Nanobody design against an Activator of Hsp90 ATPase homologue 1/2-like domain

The binder covers a surface of strands, loops and one side of a helix, where methionines and other nonpolar residues lie among charged ones. This surface belongs to an Activator of Hsp90 ATPase homologue 1/2-like C-terminal domain-containing protein from unclassified Mycoplasmatota. All structures and binding effects here are computed, and none is measured.

Target sequence: MMKYKVDLLIDAPIEDVFELYTTQEHFENWEIGLKRIESEVLDIFSKDSVSYLIFDNHGQEMKMKMTIKDKIEPDYLDVVYEVAGAYNRCKNKFFQENGQTLWVMDVEFVFDKDMGIPIERFIEKTKSGMDIFKHYVIEQQMKK

Starting nanobody (VHH): EVQLVESGGGLVQAGGSLRLSCVASGITHDLYIMAWYRQPPGNERDWVATILFNIILYADSVKGRFTVSRDNAKNTLYLQMNSLEPEDTATYYCWDAQLDIWGQGTLVTVSS

Computed backbone of the complex, before any changes:
């Protein structure tokens, strides 16, 4: 089991950040490699919803199960991502800080087999993904 | 019976390139978590790269020089190795996480 925490400051109000993070249309625009979402619910970010994310993973489709464990507007989203052999839970907390938003992500990975991968590689990848969303938020703010 | 077979190793001069293949046969599951490892002569097996979820993770020593890809139609995992250095000399193994199985390995020798 691997656990770590990453945080990031976003120059936007908490309500704007949370809406962009929890809106399917926006998620489909900023999440790199996402091709489509298969779901039986209208709001894929509603509590207890289960959806399947279909990615273009280096020339091949990869299907990942997404489960929303909890959602508390405007400041909390608890999400589980799963493929065969791996479990990833991300607890997203958002804090309003003087017109900006502090985004804190508590990350847990559980693997069926130990892969010997340094935790720093996971931290780097998580921060890279968070930076992508931050950039998207700033772009959306500029359109207002 | 599930097997992983690596190929593409050989002797190459420093600065050169090789592409390794890992062909999976008898597979009854999706190949979502697979990895490359290497064992330098007289040393322990080192992690090289892993495909995991929708991401690929690389060891610092190979980042920017090695690229993992796959072709699901051929059940094949690839390791493209560029700008090879003598320190890359090793037996390279592919690994499937779900079954915890290894290939027999393919030797790469990088001469200076």
């Amino acid at each position: 089991m691997m656990k770590y925490k990453v945080d990031l400051l976003i120059d936007a109000p908490i309500e704007d950040v949370f809406e962009l993070y929890t809106t399917q249309e926006h998620f489909e625009n900023w999440e790199i490699g996402l091709k489509r979402i298969e779901s039986e619910v209208l709001d894929i970010f509603s509590k207890d919803s289960v959806s399947y994310l279909i990615f273009d993973n280096h020339g091949q489709e990869m299907k990942m199960k997404m489960t929303i464990k909890d959602k508390i507007e405007p400041d909390y989203l608890d999400v589980v991502y799963e493929v065969a052999g791996a479990y990833n839970r991300c607890k997203n907390k958002f804090f309003q800080e003087n017109g900006q938003t502090l985004w804190v992500m508590d990350v847990e990975f559980v693997f069926d087999k130990d892969m010997g991968i340094p935790i720093e590689r996971f931290i780097e990848k998580t921060k890279s993904g968070m930076d992508i969303f931050k950039h998207y938020v700033i772009e959306q703010q500029m359109k207002k | 019976e599930v097997q992983l077979v690596e190929s593409g190793g050989g002797l190459v001069q420093a600065g050169g390139s090789l592409r390794l293949s890992c062909v999976a046969s008898g597979i009854t599951h999706d190949l979502y978590i697979m990895a490359w490892y290497r064992q330098p002569p007289g040393n322990e097996r080192d992690w090289v790269a892993t495909i995991l979820f929708n991401i690929i993770l690389y060891a610092d020593s190979v980042k920017g020089r090695f690229t993992v890809s796959r072709d699901n139609a051929k059940n094949t995992l690839y390791l493209q190795m560029n700008s090879l250095e003598p320190e890359d000399t090793a037996t390279y193994y592919c690994w499937d996480a779900q079954l915890d199985i290894w290939g027999q390995g393919t030797l790469v020798t990088v001469s200076s």

Numbering is sequential along each chain, with no antibody scheme. Every change is to the binder, and each variant is compared with its parent, the best design up to that point.

F53V shrinks a CDR2 phenylalanine that reaches across target Met64, Val83, Ala86, Phe109 and their neighbors. Carrying it, the modeled complex appears more stable than the parent's. Val53 keeps Met64 and Val83, adds Met62, and forms a backbone hydrogen bond to target Asn57. The smaller side chain may let the loop sit more comfortably despite touching less. This variant becomes the parent.

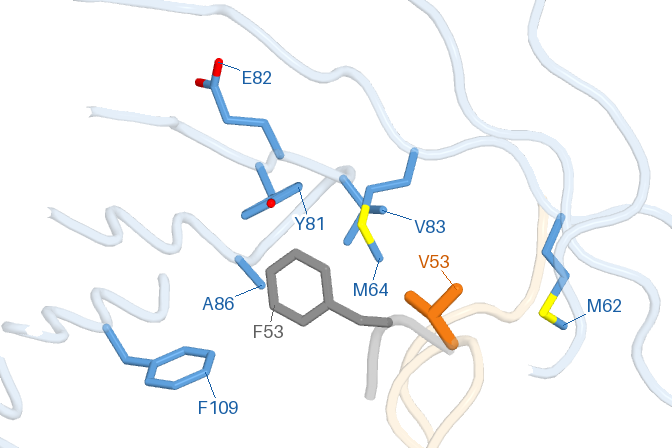
F53V near target Met62, Met64, Val83 and Phe109, with the old side chain gray, the new one orange and target residues blue. These views use one predicted model apiece and draw its polar contacts as dashes; the discussion ignores those that don't recur across predictions.

L57I+Y58L alters Leu57, which rests against target Ile117, Arg121, Phe122 and Lys125, and Tyr58, which grazes Arg121. Following these changes, the binder is predicted to bind more weakly. Both new residues keep the same partners, so the contacts do not explain the loss.

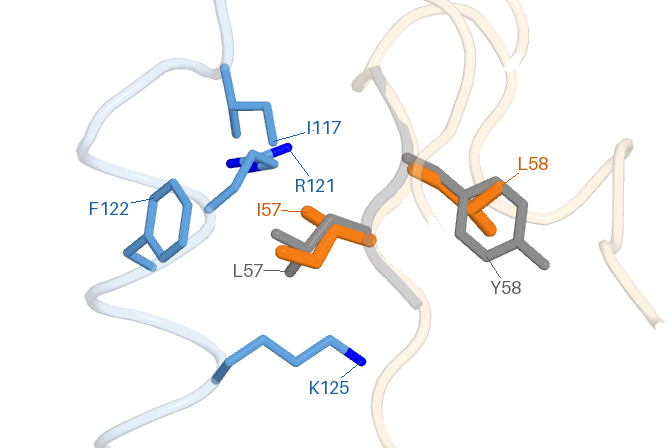
L57I+Y58L beside target Ile117, Arg121, Phe122 and Lys125.

Y32Q+D100Y replaces CDR1 Tyr32, which lies on target Met62 and Val83 and hydrogen-bonds to the target's Lys63 backbone, and CDR3 Asp100, which forms a salt bridge with target Lys113. In the model, the pair appears to impair binding severely. Gln32 keeps those partners, while Tyr100 hydrogen-bonds to target Asp112 but cannot form the salt bridge. Losing the ring, the charge or both may be responsible.

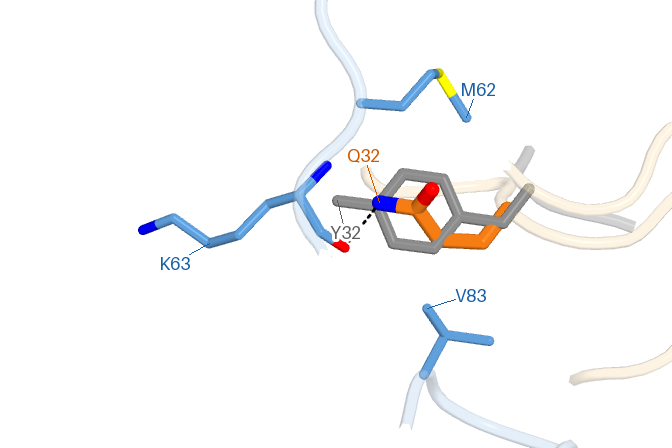
Y32Q beside target Met62, Lys63 and Val83.

I56E+L57E puts acids in place of Ile56, which only brushes target Lys125, and Leu57, on the Ile117 and Phe122 patch. Judged against the parent, the predicted hold is far looser. No reliable pose emerges. Burying a carboxylate on that nonpolar patch probably costs more than the nearby lysine and arginine can repay.

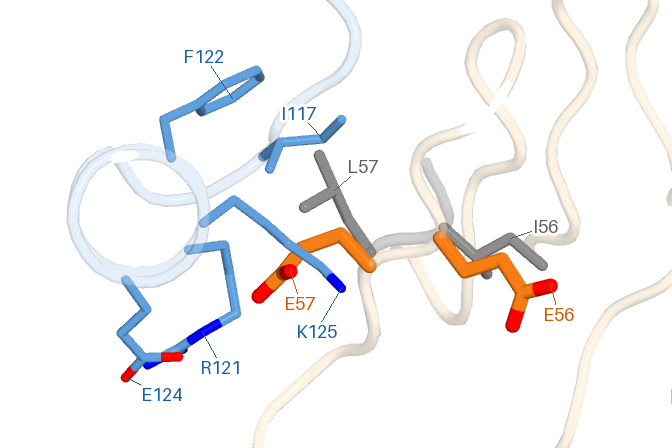
I56E+L57E laid onto the parent's pose, near target Ile117, Arg121, Phe122 and Lys125.

Y32Q+D100E again removes the ring from target Met62 and Val83, and lengthens the acid paired with Lys113. Computed affinity stands below the parent's. Glu100 keeps the salt bridge, while Gln32 retains only Met62. The drop is smaller than with Y32Q+D100Y, suggesting that an acid suits position 100 better than tyrosine in this setting.

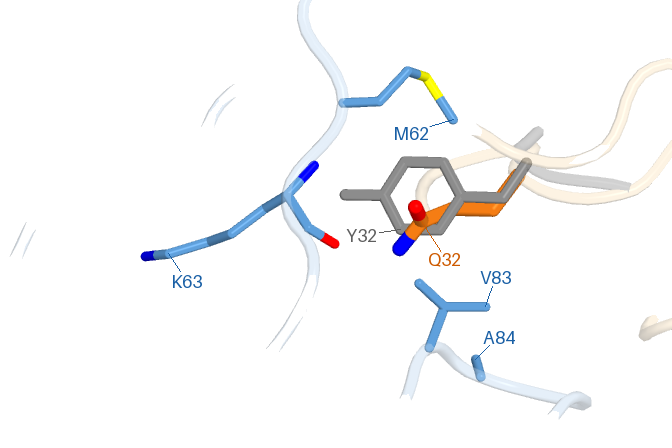
Y32Q beside target Met62, Lys63, Val83 and Ala84.

Y32F removes only the hydroxyl from the tyrosine that contacts target Met62, Lys63 and Val83. This variant is predicted to bind about as well as the parent, which stays in place. Phe32 still covers Met62 and Val83 but loses the hydrogen bond, so the ring seems to matter more than that bond.

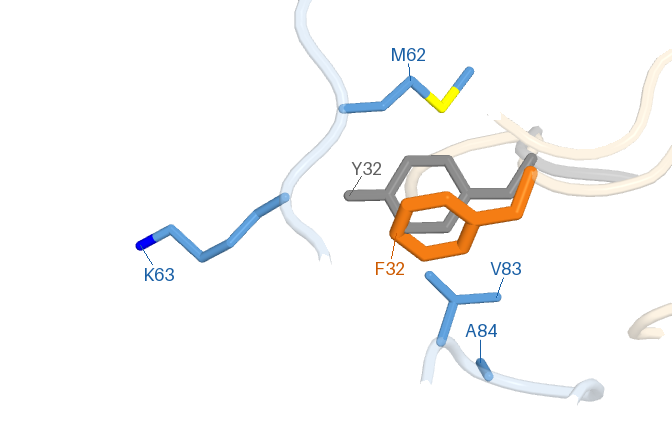
Y32F beside target Met62, Lys63, Val83 and Ala84.

T50E+I56R+L57R places charges at Thr50, which touches target Ile117, at the peripheral Ile56, and at Leu57 on the adjoining nonpolar patch. Carrying them, the modeled complex appears far less stable. The binder adopts a different pose, with Glu50 pairing with target Lys143 and Arg57 hydrogen-bonding to Gln140. The original site probably cannot accommodate this much charge.

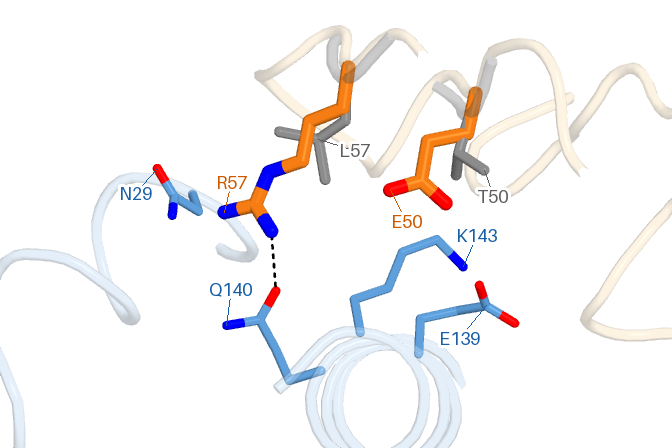
T50E and L57R near target Glu139, Gln140 and Lys143, with the parent laid onto the variant's pose.

Y32L+L52Y+Y58F changes the ring on target Met62 and Val83, the leucine against Phe111, and the tyrosine skimming Arg121. Following these changes, predicted binding is weaker. Tyr52 reaches further, adding target Ala86 and Phe109, but Leu32 keeps only Met62. The result fits a preference for a ring at 32, though no change is isolated.

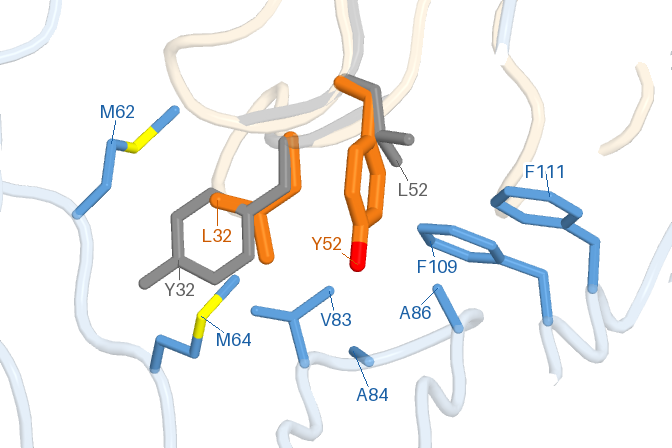
Y32L and L52Y among target Met62, Val83, Ala86, Phe109 and Phe111.

N54H exchanges a CDR2 asparagine that leans on target Phe55. As modeled, it appears to leave binding essentially unaffected, and the parent stays. His54 meets the same phenylalanine and gains no new partner.

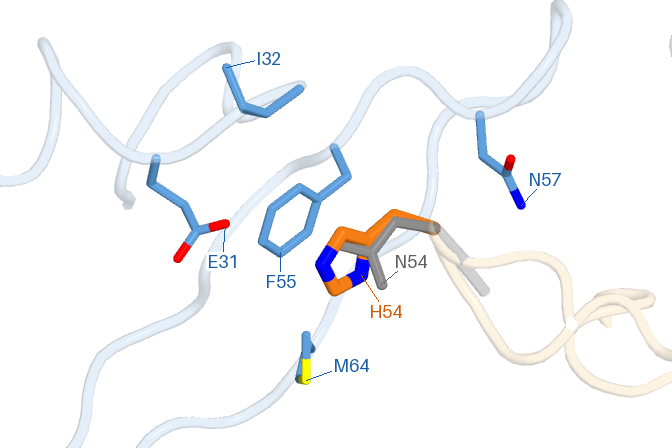
N54H near target Glu31, Ile32 and Phe55.

Y32D+I33G replaces the ring on target Met62 and Val83, along with Ile33, which lightly touches the Val83 to Ala86 stretch and Met115. Against the parent, the predicted hold is much looser. The model finds no dependable placement. A charge facing nonpolar residues and a flexible glycine beside it could each unsettle CDR1.

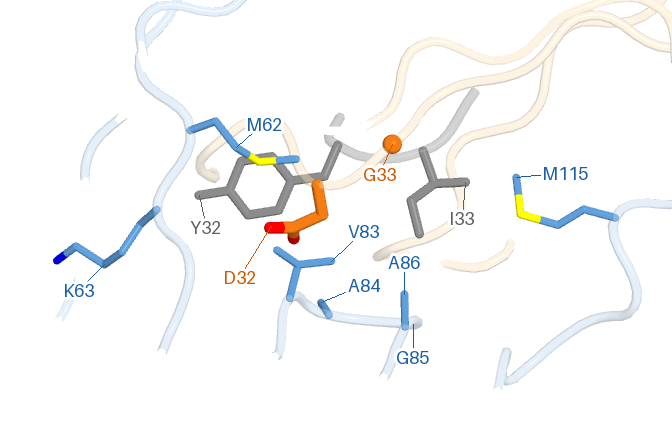
Y32D+I33G with target Met62, Val83, Ala86 and Met115.

D30V+N54H combines a change at CDR1 Asp30, which hardly reaches target Gln60, with the histidine tried earlier against Phe55. Computed affinity stands far above the parent's. Val30 settles against Gln60 and Met62, while His54 stays on Phe55. Since N54H alone is neutral, the gain probably comes from valine extending the nonpolar cover over Met62, perhaps with help from the histidine. Both changes are carried forward.

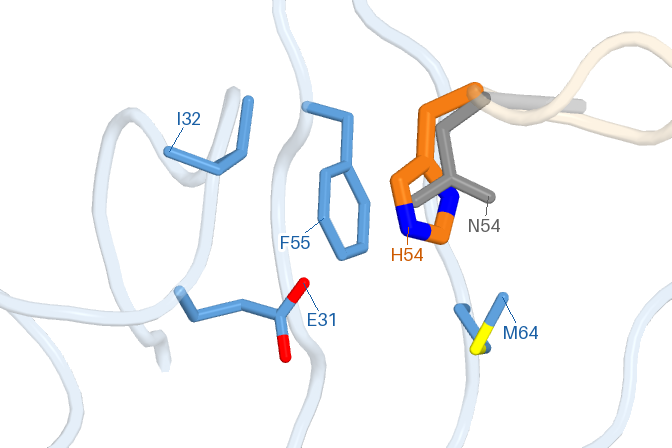
N54H beside target Glu31, Ile32, Phe55 and Met64.

W95P removes a CDR3 tryptophan lying against target Lys113 and Met115. This variant is predicted to be a weaker binder than the parent. Pro95 has no lasting contact with the target, and contacts shift elsewhere. Proline cannot replace the broad indole surface and may also distort the base of the loop.

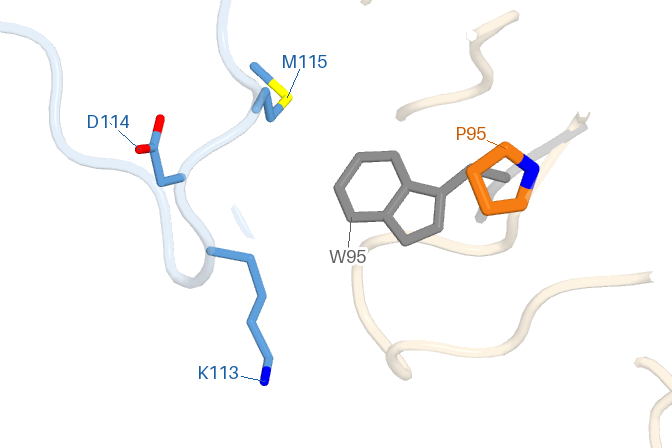
W95P beside target Lys113, Asp114 and Met115.

L57K changes only the leucine against target Ile117, Phe122 and Lys125. Carrying it, the modeled complex appears far less stable, with no trustworthy pose. Lysine would bring a positive charge onto a nonpolar patch flanked by Arg121 and Lys125. Tested alone, this change supports the idea that charge at 57 also harms the earlier glutamate and arginine variants.

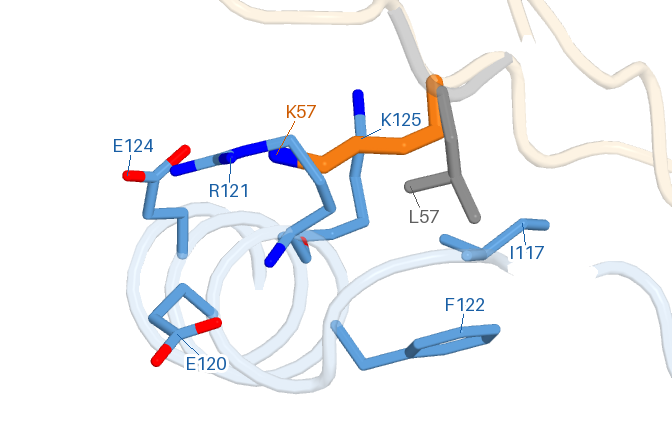
L57K laid onto the parent's pose, near target Ile117, Arg121, Phe122 and Lys125.

V53L+H54Y enlarges both Val53, which contacts target Met62, Met64 and Val83, and His54, next to Phe55. Following these changes, the binder is expected to bind much more weakly. Leu53 trades Val83 for Phe55, and Tyr54 adds a hydrogen bond to target Glu31. Crowding is plausible, given the benefit of shrinking residue 53 earlier, but either change could be responsible.

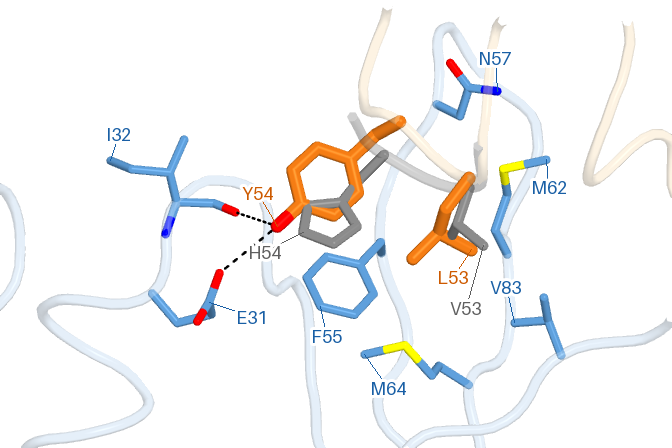
V53L+H54Y among target Glu31, Phe55, Met62, Met64 and Val83.

L52I+A97F+L99A changes Leu52, against target Phe111, and two CDR3 residues: Ala97, which just reaches Lys113, and Leu99, which has no persistent contact. In the model, the combination appears to enhance binding. Phe97 spreads over target Gly85, Phe111, Asp112, Lys113 and Met115, with a backbone hydrogen bond to Lys113. Ile52 adds Phe122, and Ala99 stays clear. The added nonpolar contact likely outweighs the loss of binder Asp100's salt bridge. All three changes enter the parent.

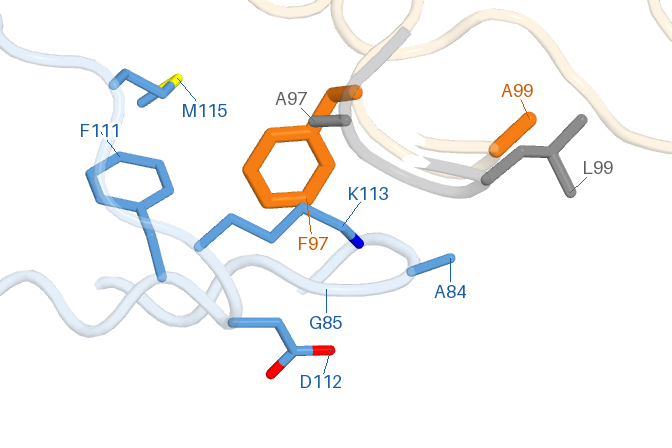
A97F and L99A near target Gly85, Phe111, Lys113 and Met115.

L31I+F97A alters Leu31, in slight contact with target Met62, and removes the ring from between Gly85, Phe111 and Met115. Judged against the parent, the predicted hold is looser. Ile31 behaves much like leucine, while Ala97 only grazes Lys113. Binder Ile33 loses Phe111 and Ile52 loses Phe122, although the Asp100 salt bridge returns. This points to Phe97 as a contributor, with the caveat that L31I is not tested separately.

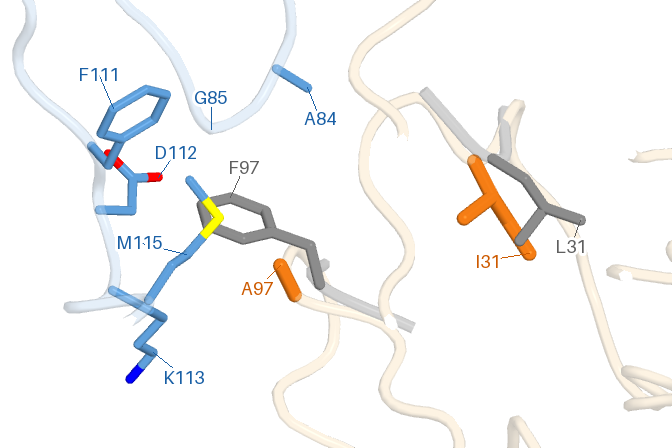
L31I+F97A, with target Gly85, Phe111, Lys113 and Met115 drawn.

The best design overall carries D30V+L52I+F53V+N54H+A97F+L99A. It is predicted to bind far better than the start, and its modeled interface is confident.

Final sequence: EVQLVESGGGLVQAGGSLRLSCVASGITHVLYIMAWYRQPPGNERDWVATIIVHIILYADSVKGRFTVSRDNAKNTLYLQMNSLEPEDTATYYCWDFQADIWGQGTLVTVSS

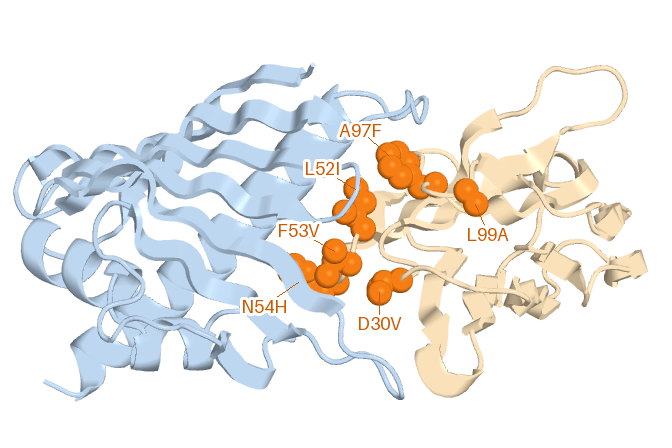
The whole final complex, with the target pale blue, the binder pale orange and side chains that differ from the start as orange spheres.

Against this target, the predictions favor well-fitted nonpolar side chains. Around target Met62, Met64 and Val83, they favor valine at binder position 30, an aromatic ring at 32 and a compact valine at 53. Asparagine and histidine are comparable at 54 where compared directly. Target Ile117 and Phe122 are best served by Leu57, and the Phe111 to Met115 loop by Trp95 and Phe97, with Ile52 alongside. Framework contacts persist from start to finish, though none is varied: binder Tyr37 with the Met115 backbone, Trp47 with Ile117 and Pro118, and salt bridges from binder Asp60 and Lys63 to target Arg121 and Glu124.

The predictions argue against charge at 57, proline at 95, stripping the ring from 32 or 97, and enlarging 53 and 54 together. They also caution against trading nonpolar fit for an extra hydrogen bond or salt bridge.